Client: Which surface of the target does the binder cover?

Consultant: The target is a PAS domain-containing protein from Kordiimonas, possibly just one domain of it. The binder, a 65-residue miniprotein, covers an exposed strand edge and a neighbouring, largely hydrophobic patch bordered by charged side chains. All structures and binding outcomes here are model predictions, not measurements.

Client: These are the starting sequences.

Target: MKPLSGKFIPFFDVWVAFRAPGEVVPLWKNVRPMKFGDLLANVTMVKKYGPRDYRYRLLGSEVNLKMGDDPVGEDFFKYLPKHLHDYANTWLDNIIAQPCAAWHKMSLEFARDSSHHYESLNLPIRGGDGKIDTFLYYNKGWQPQAGENLGPLVSSGAQFFTIVPVDIGAGIPDAVPQLKSAHL

Binder: MSLIEKIKKVVEILEKKGVKLKRKGESSEEFAERLEKILKRLGIKNFDPDDDDTIQFFLDMVKEE

This is the structural model for those sequences.
């Protein structure tokens, strides 16, 4: 297993503990919210409803503060520039087909022309039919300073967008989608 | 829709399903306020009240409290 950054280990360890023996990805019915505790403040939960149809279902307060917005009920791709939609969707399809975690590193672009480094860990969860349909994104790192006014988030990944697979027991996808840097 | 309004919607859904998680003598309003306190303590800012998986997540939170 590839070493995971120390800042994500507390969240990862809780998620790992929900797996039954022999499982790579936990079932939603075994996920226990209180085991995460206040880690949930840095979480968004995203659910797949169909091809390219992923929606935010739950928002932590620290993520809300970072975004300056509340995307619950909205399209997961809302802030992602259009040229990144195919790439991001292909990665989600890859995680579903050959389960892995994903370490995201990207820029955040705010209305007041600021850009910040943003990182998150994406961990899959299986729904009631045993298929992956839920993704937890845990965010740790940059935070706005108290009283800082960057305006709302305009985009994510316009300057920098990287996805690093993390082996959770099923290997990593054999075909890694390519991102053309000229569009960044 | 505010967080408390979404929680009240969840309480209605749970009551229609016959789920009994209220304490003795607790009104539906008091139950919704207790759920709000739990969510705020965990740092949950917002959620989709129409998502069955999210509702089950909150049910599990109340059971574990």
């Amino acid at each position: 297993m590839k070493p995971l950054s120390g800042k994500f280990i507390p969240f990862f360890d809780v998620w790992v503990a929900f797996r039954a023996p022999g499982e790579v990805v936990p079932l939603w019915k075994n996920v226990r919210p209180m085991k995460f505790g206040d880690l949930l403040a840095n979480v968004t939960m995203v659910k797949k409803y169909g091809p390219r149809d992923y929606r935010y279902r739950l928002l932590g307060s620290e993520v809300n503060l970072k975004m300056g917005d509340d995307p619950v009920g909205e399209d997961f791709f809302k802030y992602l520039p259009k040229h990144l939609h195919d790439y991001a969707n292909t990665w989600l399809d890859n995680i579903i087909a050959q389960p892995c975690a994903a370490w995201h590193k990207m820029s955040l672009e705010f209305a007041r022309d600021s850009s910040h480094h943003y990182e998150s860990l994406n961990l899959p969860i299986r729904g009631g039919d045993g298929k992956i349909d839920t993704f937890l994104y845990y965010n740790k790192g940059w935070q706005p300073q108290a009283g800082e006014n960057l305006g709302p988030l305009v985009s994510s990944g316009a300057q920098f967008f990287t996805i690093v697979p993390v082996d959770i027991g099923a290997g990593i996808p054999d075909a890694v989608p390519q991102l053309k840097s000229a569009h960044l | 829709m505010s967080l408390i309004e979404k929680i009240k919607k969840v309480v209605e859904i749970l009551e229609k399903k016959g789920v009994k998680l209220k304490r003795k003598g607790e009104s539906s309003e008091e139950f919704a306020e207790r759920l709000e306190k739990i969510l705020k303590r965990l740092g949950i800012k917002n959620f989709d009240p129409d998502d069955d998986d999210t509702i089950q997540f909150f049910l599990d939170m109340v059971k574990e409290e």

How do they fit together?

Consultant: The binder's short strand pairs with the target's Leu59, and the loops on either side hydrogen-bond to target Ser61 and Arg57. Its second and third helices lie against the patch around target Pro33, Met34 and Leu40.

Client: What does K45N/D53E/Q56M do?

Consultant: It is predicted to weaken binding greatly. Originally, the binder's Lys45 lies across target Leu59, Ser61 and Asn64, its Asp53 forms a salt bridge with target Lys47, and its Gln56 only grazes target Trp28. The variant cannot be placed reliably, so its contacts are unknown and no single swap can be blamed.

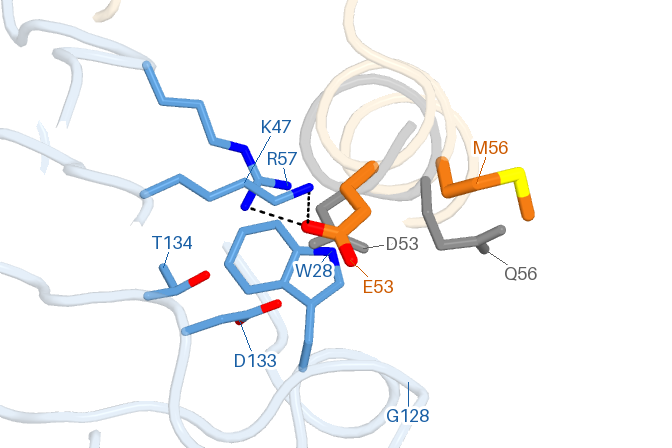
D53E and Q56M near the target's Trp28, Lys47 and Asp133, with old side chains gray, new ones orange and target residues blue. In every panel, a dashed line is a polar contact in that particular model; the text goes by what most predictions agree on, which may be fewer bonds.

Client: And N46I/F57M?

Consultant: Predicted affinity is much lower, with no dependable binding geometry. Isoleucine cannot make the side-chain hydrogen bond from binder Asn46 to target Asp70. Methionine replaces the Phe57 ring, which nestles among the target's Trp28, Pro33, Leu40 and Leu58. Either loss could matter.

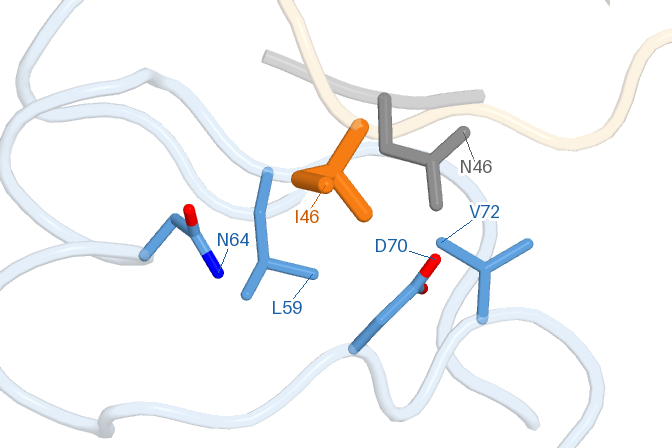
N46I beside the target's Leu59, Asp70 and Val72.

Client: What about L42I, in the second helix?

Consultant: Predicted binding is essentially unchanged, so the starting design remains the current lead. Binder Ile42 still touches target Met34 and Gly37, but loses leucine's contact with Leu40 and backbone hydrogen bond to Ala41. The binder's salt bridges to target Arg32 also disappear, suggesting that these contacts are dispensable.

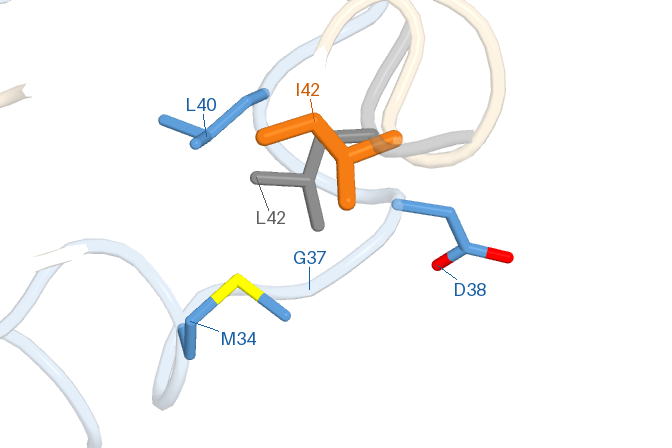
L42I with the target's Met34, Gly37 and Leu40.

Client: How does D60M/E64L fare?

Consultant: It is expected to be a far weaker binder, and its position on the target is uncertain. Both of the binder's original acids pair with target Arg32, and Glu64 also hydrogen-bonds to the backbone of target Met34. Hydrophobic side chains can do neither. Since L42I tolerates losing the salt bridges, the hydrogen bond may matter more.

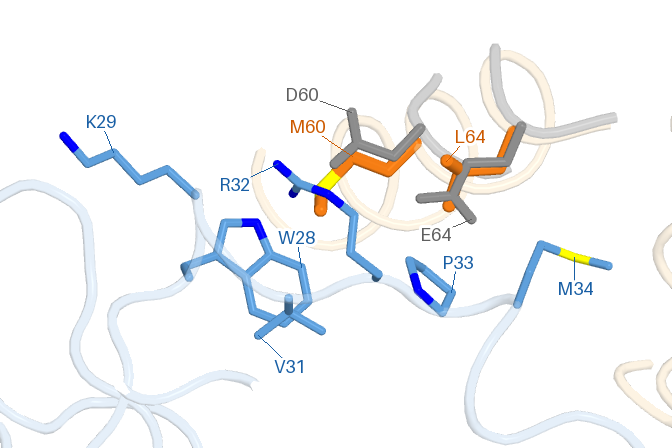
D60M and E64L near the target's Arg32, Pro33 and Met34.

Client: And Q56M/E64W?

Consultant: This pair is predicted to destabilize the complex severely, leaving no trustworthy arrangement to inspect. Binder Gln56 has little contact to lose, so I suspect the bulky tryptophan, which cannot accept Glu64's hydrogen bond from target Met34. Neither swap is tested alone, though.

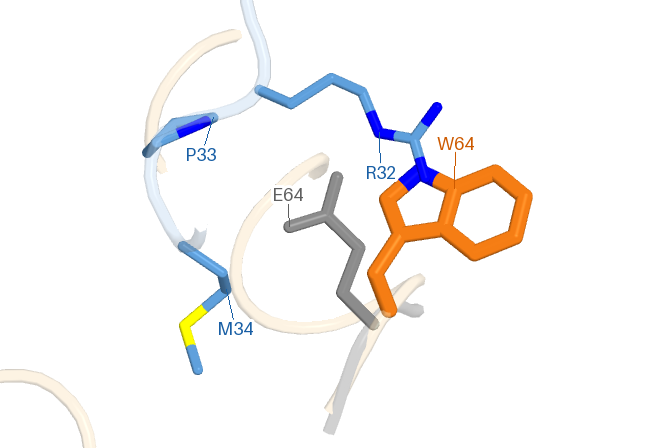
E64W beside the target's Arg32, Pro33 and Met34.

Client: What happens with D48A, just past the binder's strand?

Consultant: It is predicted to bind better and becomes the current lead. Binder Ala48 gives up aspartate's salt bridge with target Arg57 but keeps the backbone hydrogen bond and close contact with it. An exposed ion pair may not repay the cost of shedding water, although the contacts alone don't explain the gain.

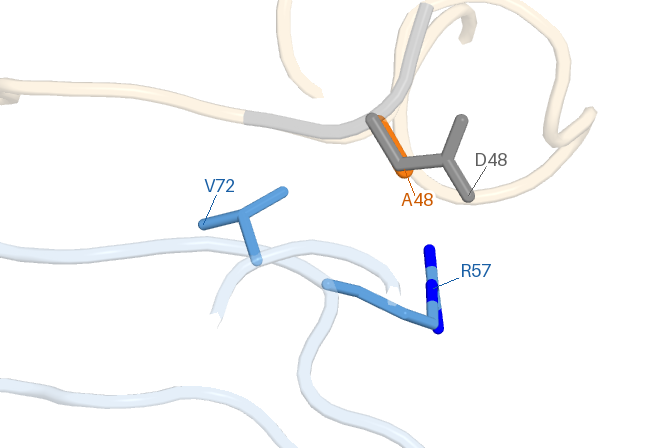
D48A next to the target's Arg57 and Val72.

Client: What does N46I/F57S/M61F do to that lead?

Consultant: Predicted affinity drops sharply, and no reliable placement emerges. The binder again loses its side-chain hydrogen bond to target Asp70. Small, polar Ser57 would probably leave the hydrophobic patch uncovered, while a rigid ring replaces flexible Met61 against target Pro33 and Met34. Their effects cannot be separated.

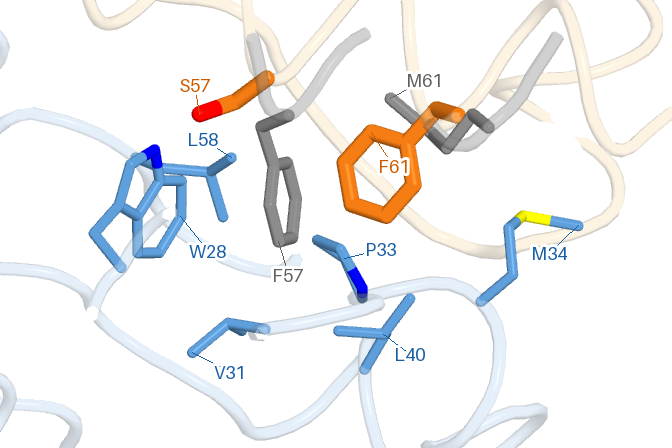
F57S and M61F among the target's Trp28, Pro33, Met34, Leu40 and Leu58.

Client: And D53E/M61F?

Consultant: That variant is predicted to bind worse. Binder Glu53 keeps the salt bridge to target Lys47, but its backbone no longer hydrogen-bonds to target Trp28. Binder Phe61 adds contact with target Leu40, while binder Glu64 loses hold of target Arg32. The larger side chains may shift the third helix unfavorably.

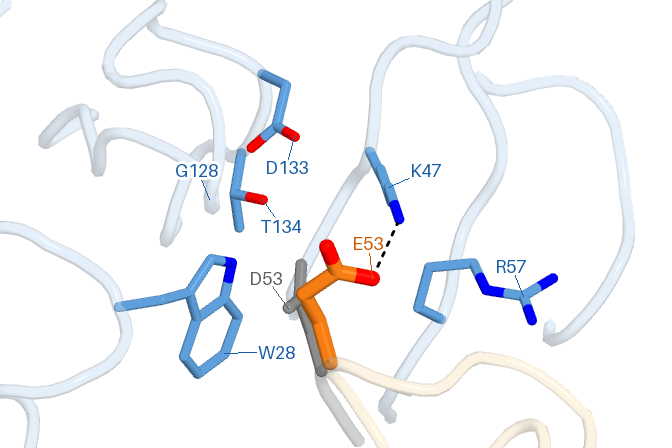
D53E near the target's Trp28, Lys47 and Asp133.

Client: How about N46T?

Consultant: Predicted affinity stays about level, so the lead stands. Binder Thr46 preserves asparagine's hydrogen bonds to target Leu59 and Asp70, and its hydroxyl seems an adequate substitute for the amide. Binder Lys6 gains a salt bridge to target Asp70, while binder Ile44 and Lys45 each lose some contact.

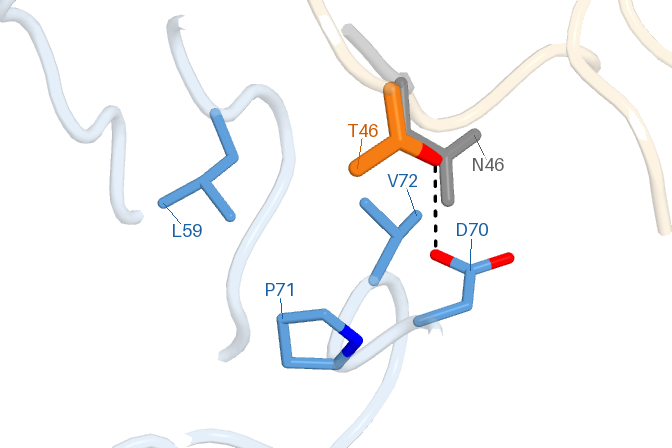
N46T with the target's Leu59, Asp70 and Val72.

Client: What about D51Y, in the loop before the third helix?

Consultant: It is predicted to weaken binding. Binder Asp51 forms a salt bridge with target Lys47, whereas tyrosine rests against target Tyr49 and Arg57 without replacing the charge. Binder Phe57 also slips from target Leu40. This positively charged spot appears to prefer an acid to a ring.

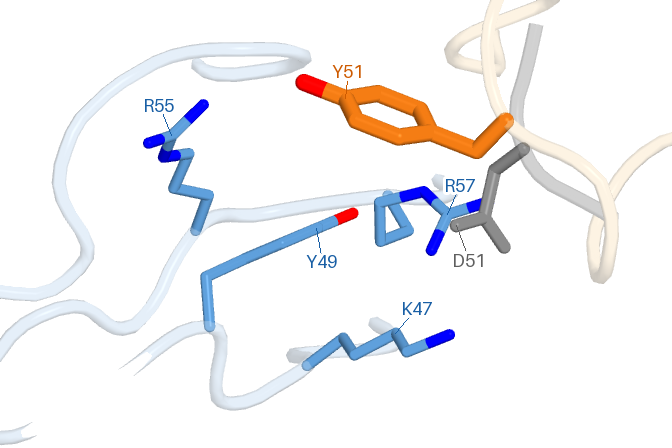
D51Y near the target's Lys47, Tyr49 and Arg57.

Client: And K45W/F57I?

Consultant: The variant is expected to be a much weaker binder, with no credible bound structure. Tryptophan may fit poorly where the binder's slender Lys45 crosses target Leu59, Ser61 and Asn64. Branched isoleucine probably cannot span the patch from target Trp28 to Leu58 as binder Phe57 does.

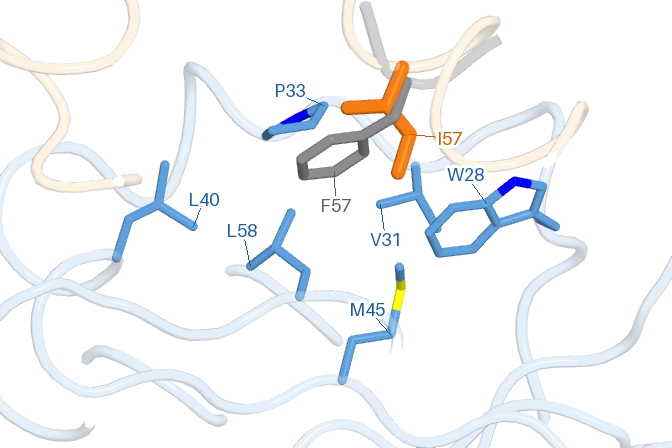
F57I among the target's Trp28, Pro33, Leu40 and Leu58.

Client: What comes of G43N/K45Q/A48D?

Consultant: Predicted affinity is far lower. Binder Asn43 touches target Ala41 but keeps only part of glycine's hydrogen bonding to target Ser61. Binder Gln45 retains the strand pairing but loses side-chain contact with target Leu59. Restoring binder Asp48 brings back the salt bridge to target Arg57, yet undoes a favorable swap. The loop may also need glycine's flexibility.

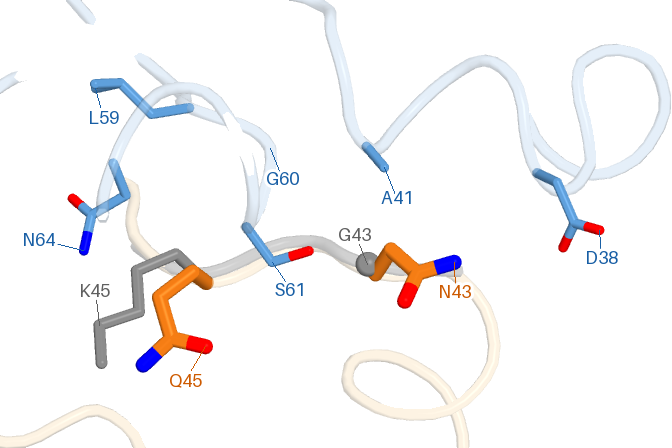
G43N and K45Q beside the target's Ala41, Leu59, Ser61 and Asn64.

Client: How does N46S/D52E do?

Consultant: It is predicted to stabilize the complex, and both swaps carry forward in the current lead. Binder Ser46 keeps the hydrogen bonds to target Leu59 and Asp70, trading contact with Val72 for contact with Leu59. Binder position 52 makes no lasting target contact as either acid, though glutamate generally suits a helix better. The bridge from binder Lys6 to target Asp70 appears, but it also does with N46T, so it cannot by itself explain the gain.

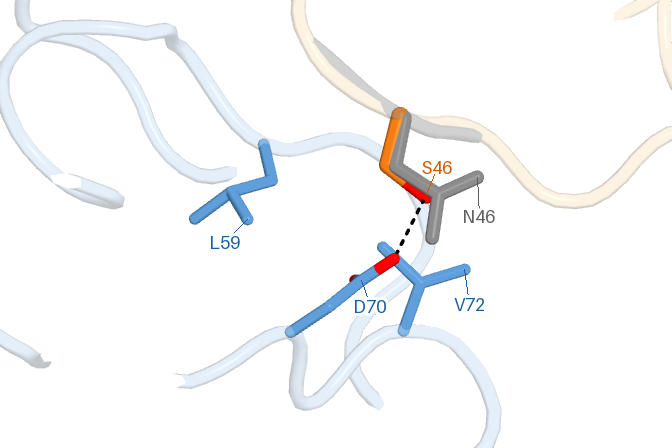
N46S with the target's Leu59, Asp70 and Val72.

Client: And A48M?

Consultant: Binding is predicted to be much the same, so alanine stays. Binder Met48 keeps the backbone bond to target Arg57 and reaches target Val72 and Gly73, while binder Asp50 loses its salt bridge to that arginine. The extra surface seems to bring no net benefit.

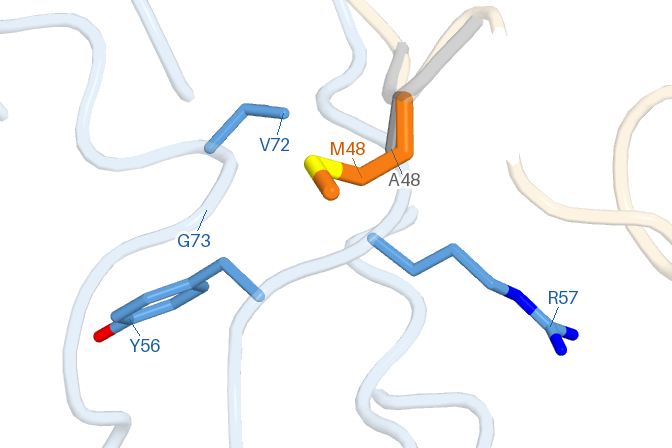
A48M near the target's Arg57, Val72 and Gly73.

Client: What about I13L/L42N/F58V?

Consultant: This combination is predicted to strengthen binding and becomes the current lead. Of leucine's target contacts, binder Asn42 keeps only Met34. Binder positions 13 and 58 have no persistent target contact before or after. Elsewhere, the binder's Phe47, Phe57 and Met61 gain contact with target Leu58, Met45 and Leu40 respectively, while its Asp60 loses the bridge to target Arg32. Repacking within the binder may seat these side chains better, but no swap can be credited individually.

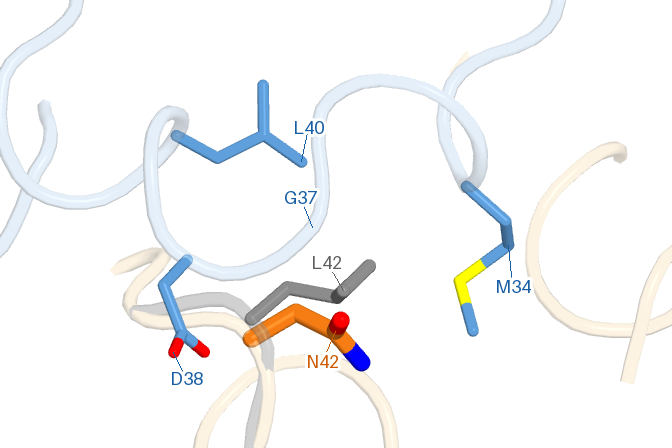
L42N beside the target's Met34, Gly37 and Leu40.

Client: Which design is best overall?

Consultant: That one, carrying I13L/L42N/N46S/D48A/D52E/F58V. Its predicted affinity is far higher than the starting design's, and its interface is modelled with confidence.

Final binder: MSLIEKIKKVVELLEKKGVKLKRKGESSEEFAERLEKILKRNGIKSFAPDDEDTIQFVLDMVKEE

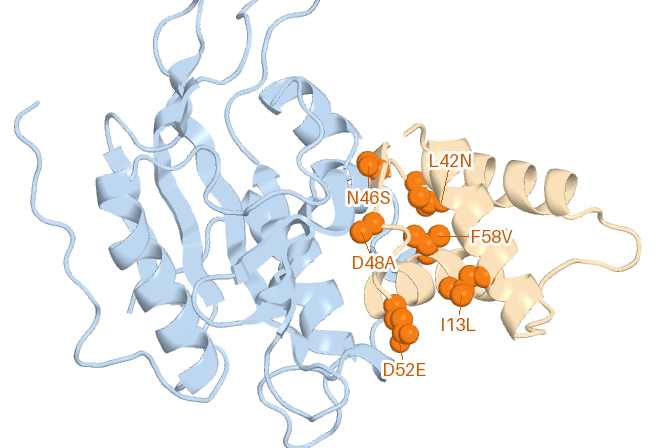
The final complex, with the target pale blue, the binder pale orange and side chains that differ from the start as orange spheres.

Client: So what does this target want from a binder?

Consultant: The predictions favor backbone pairing along target Arg57 to Ser61. On the binder, that goes with Gly43, Lys45, a small hydrogen-bonding residue at 46 facing target Asp70, and alanine or methionine rather than aspartate at 48. They favor binder Phe57 and Met61 over the hydrophobic patch, binder Asp51 and Asp53 beside target Lys47, and binder Glu64 at the backbone of target Met34. Binder position 42 appears tolerant.

They argue against tyrosine at binder position 51, and against variants that replace Phe57, Lys45 or Gly43, or make 46, 60 or 64 hydrophobic, although those swaps appear only in combinations. Salt bridges need judging individually: removing the one from binder Asp48 improves predicted binding, while losing the one from binder Asp51 accompanies a decline.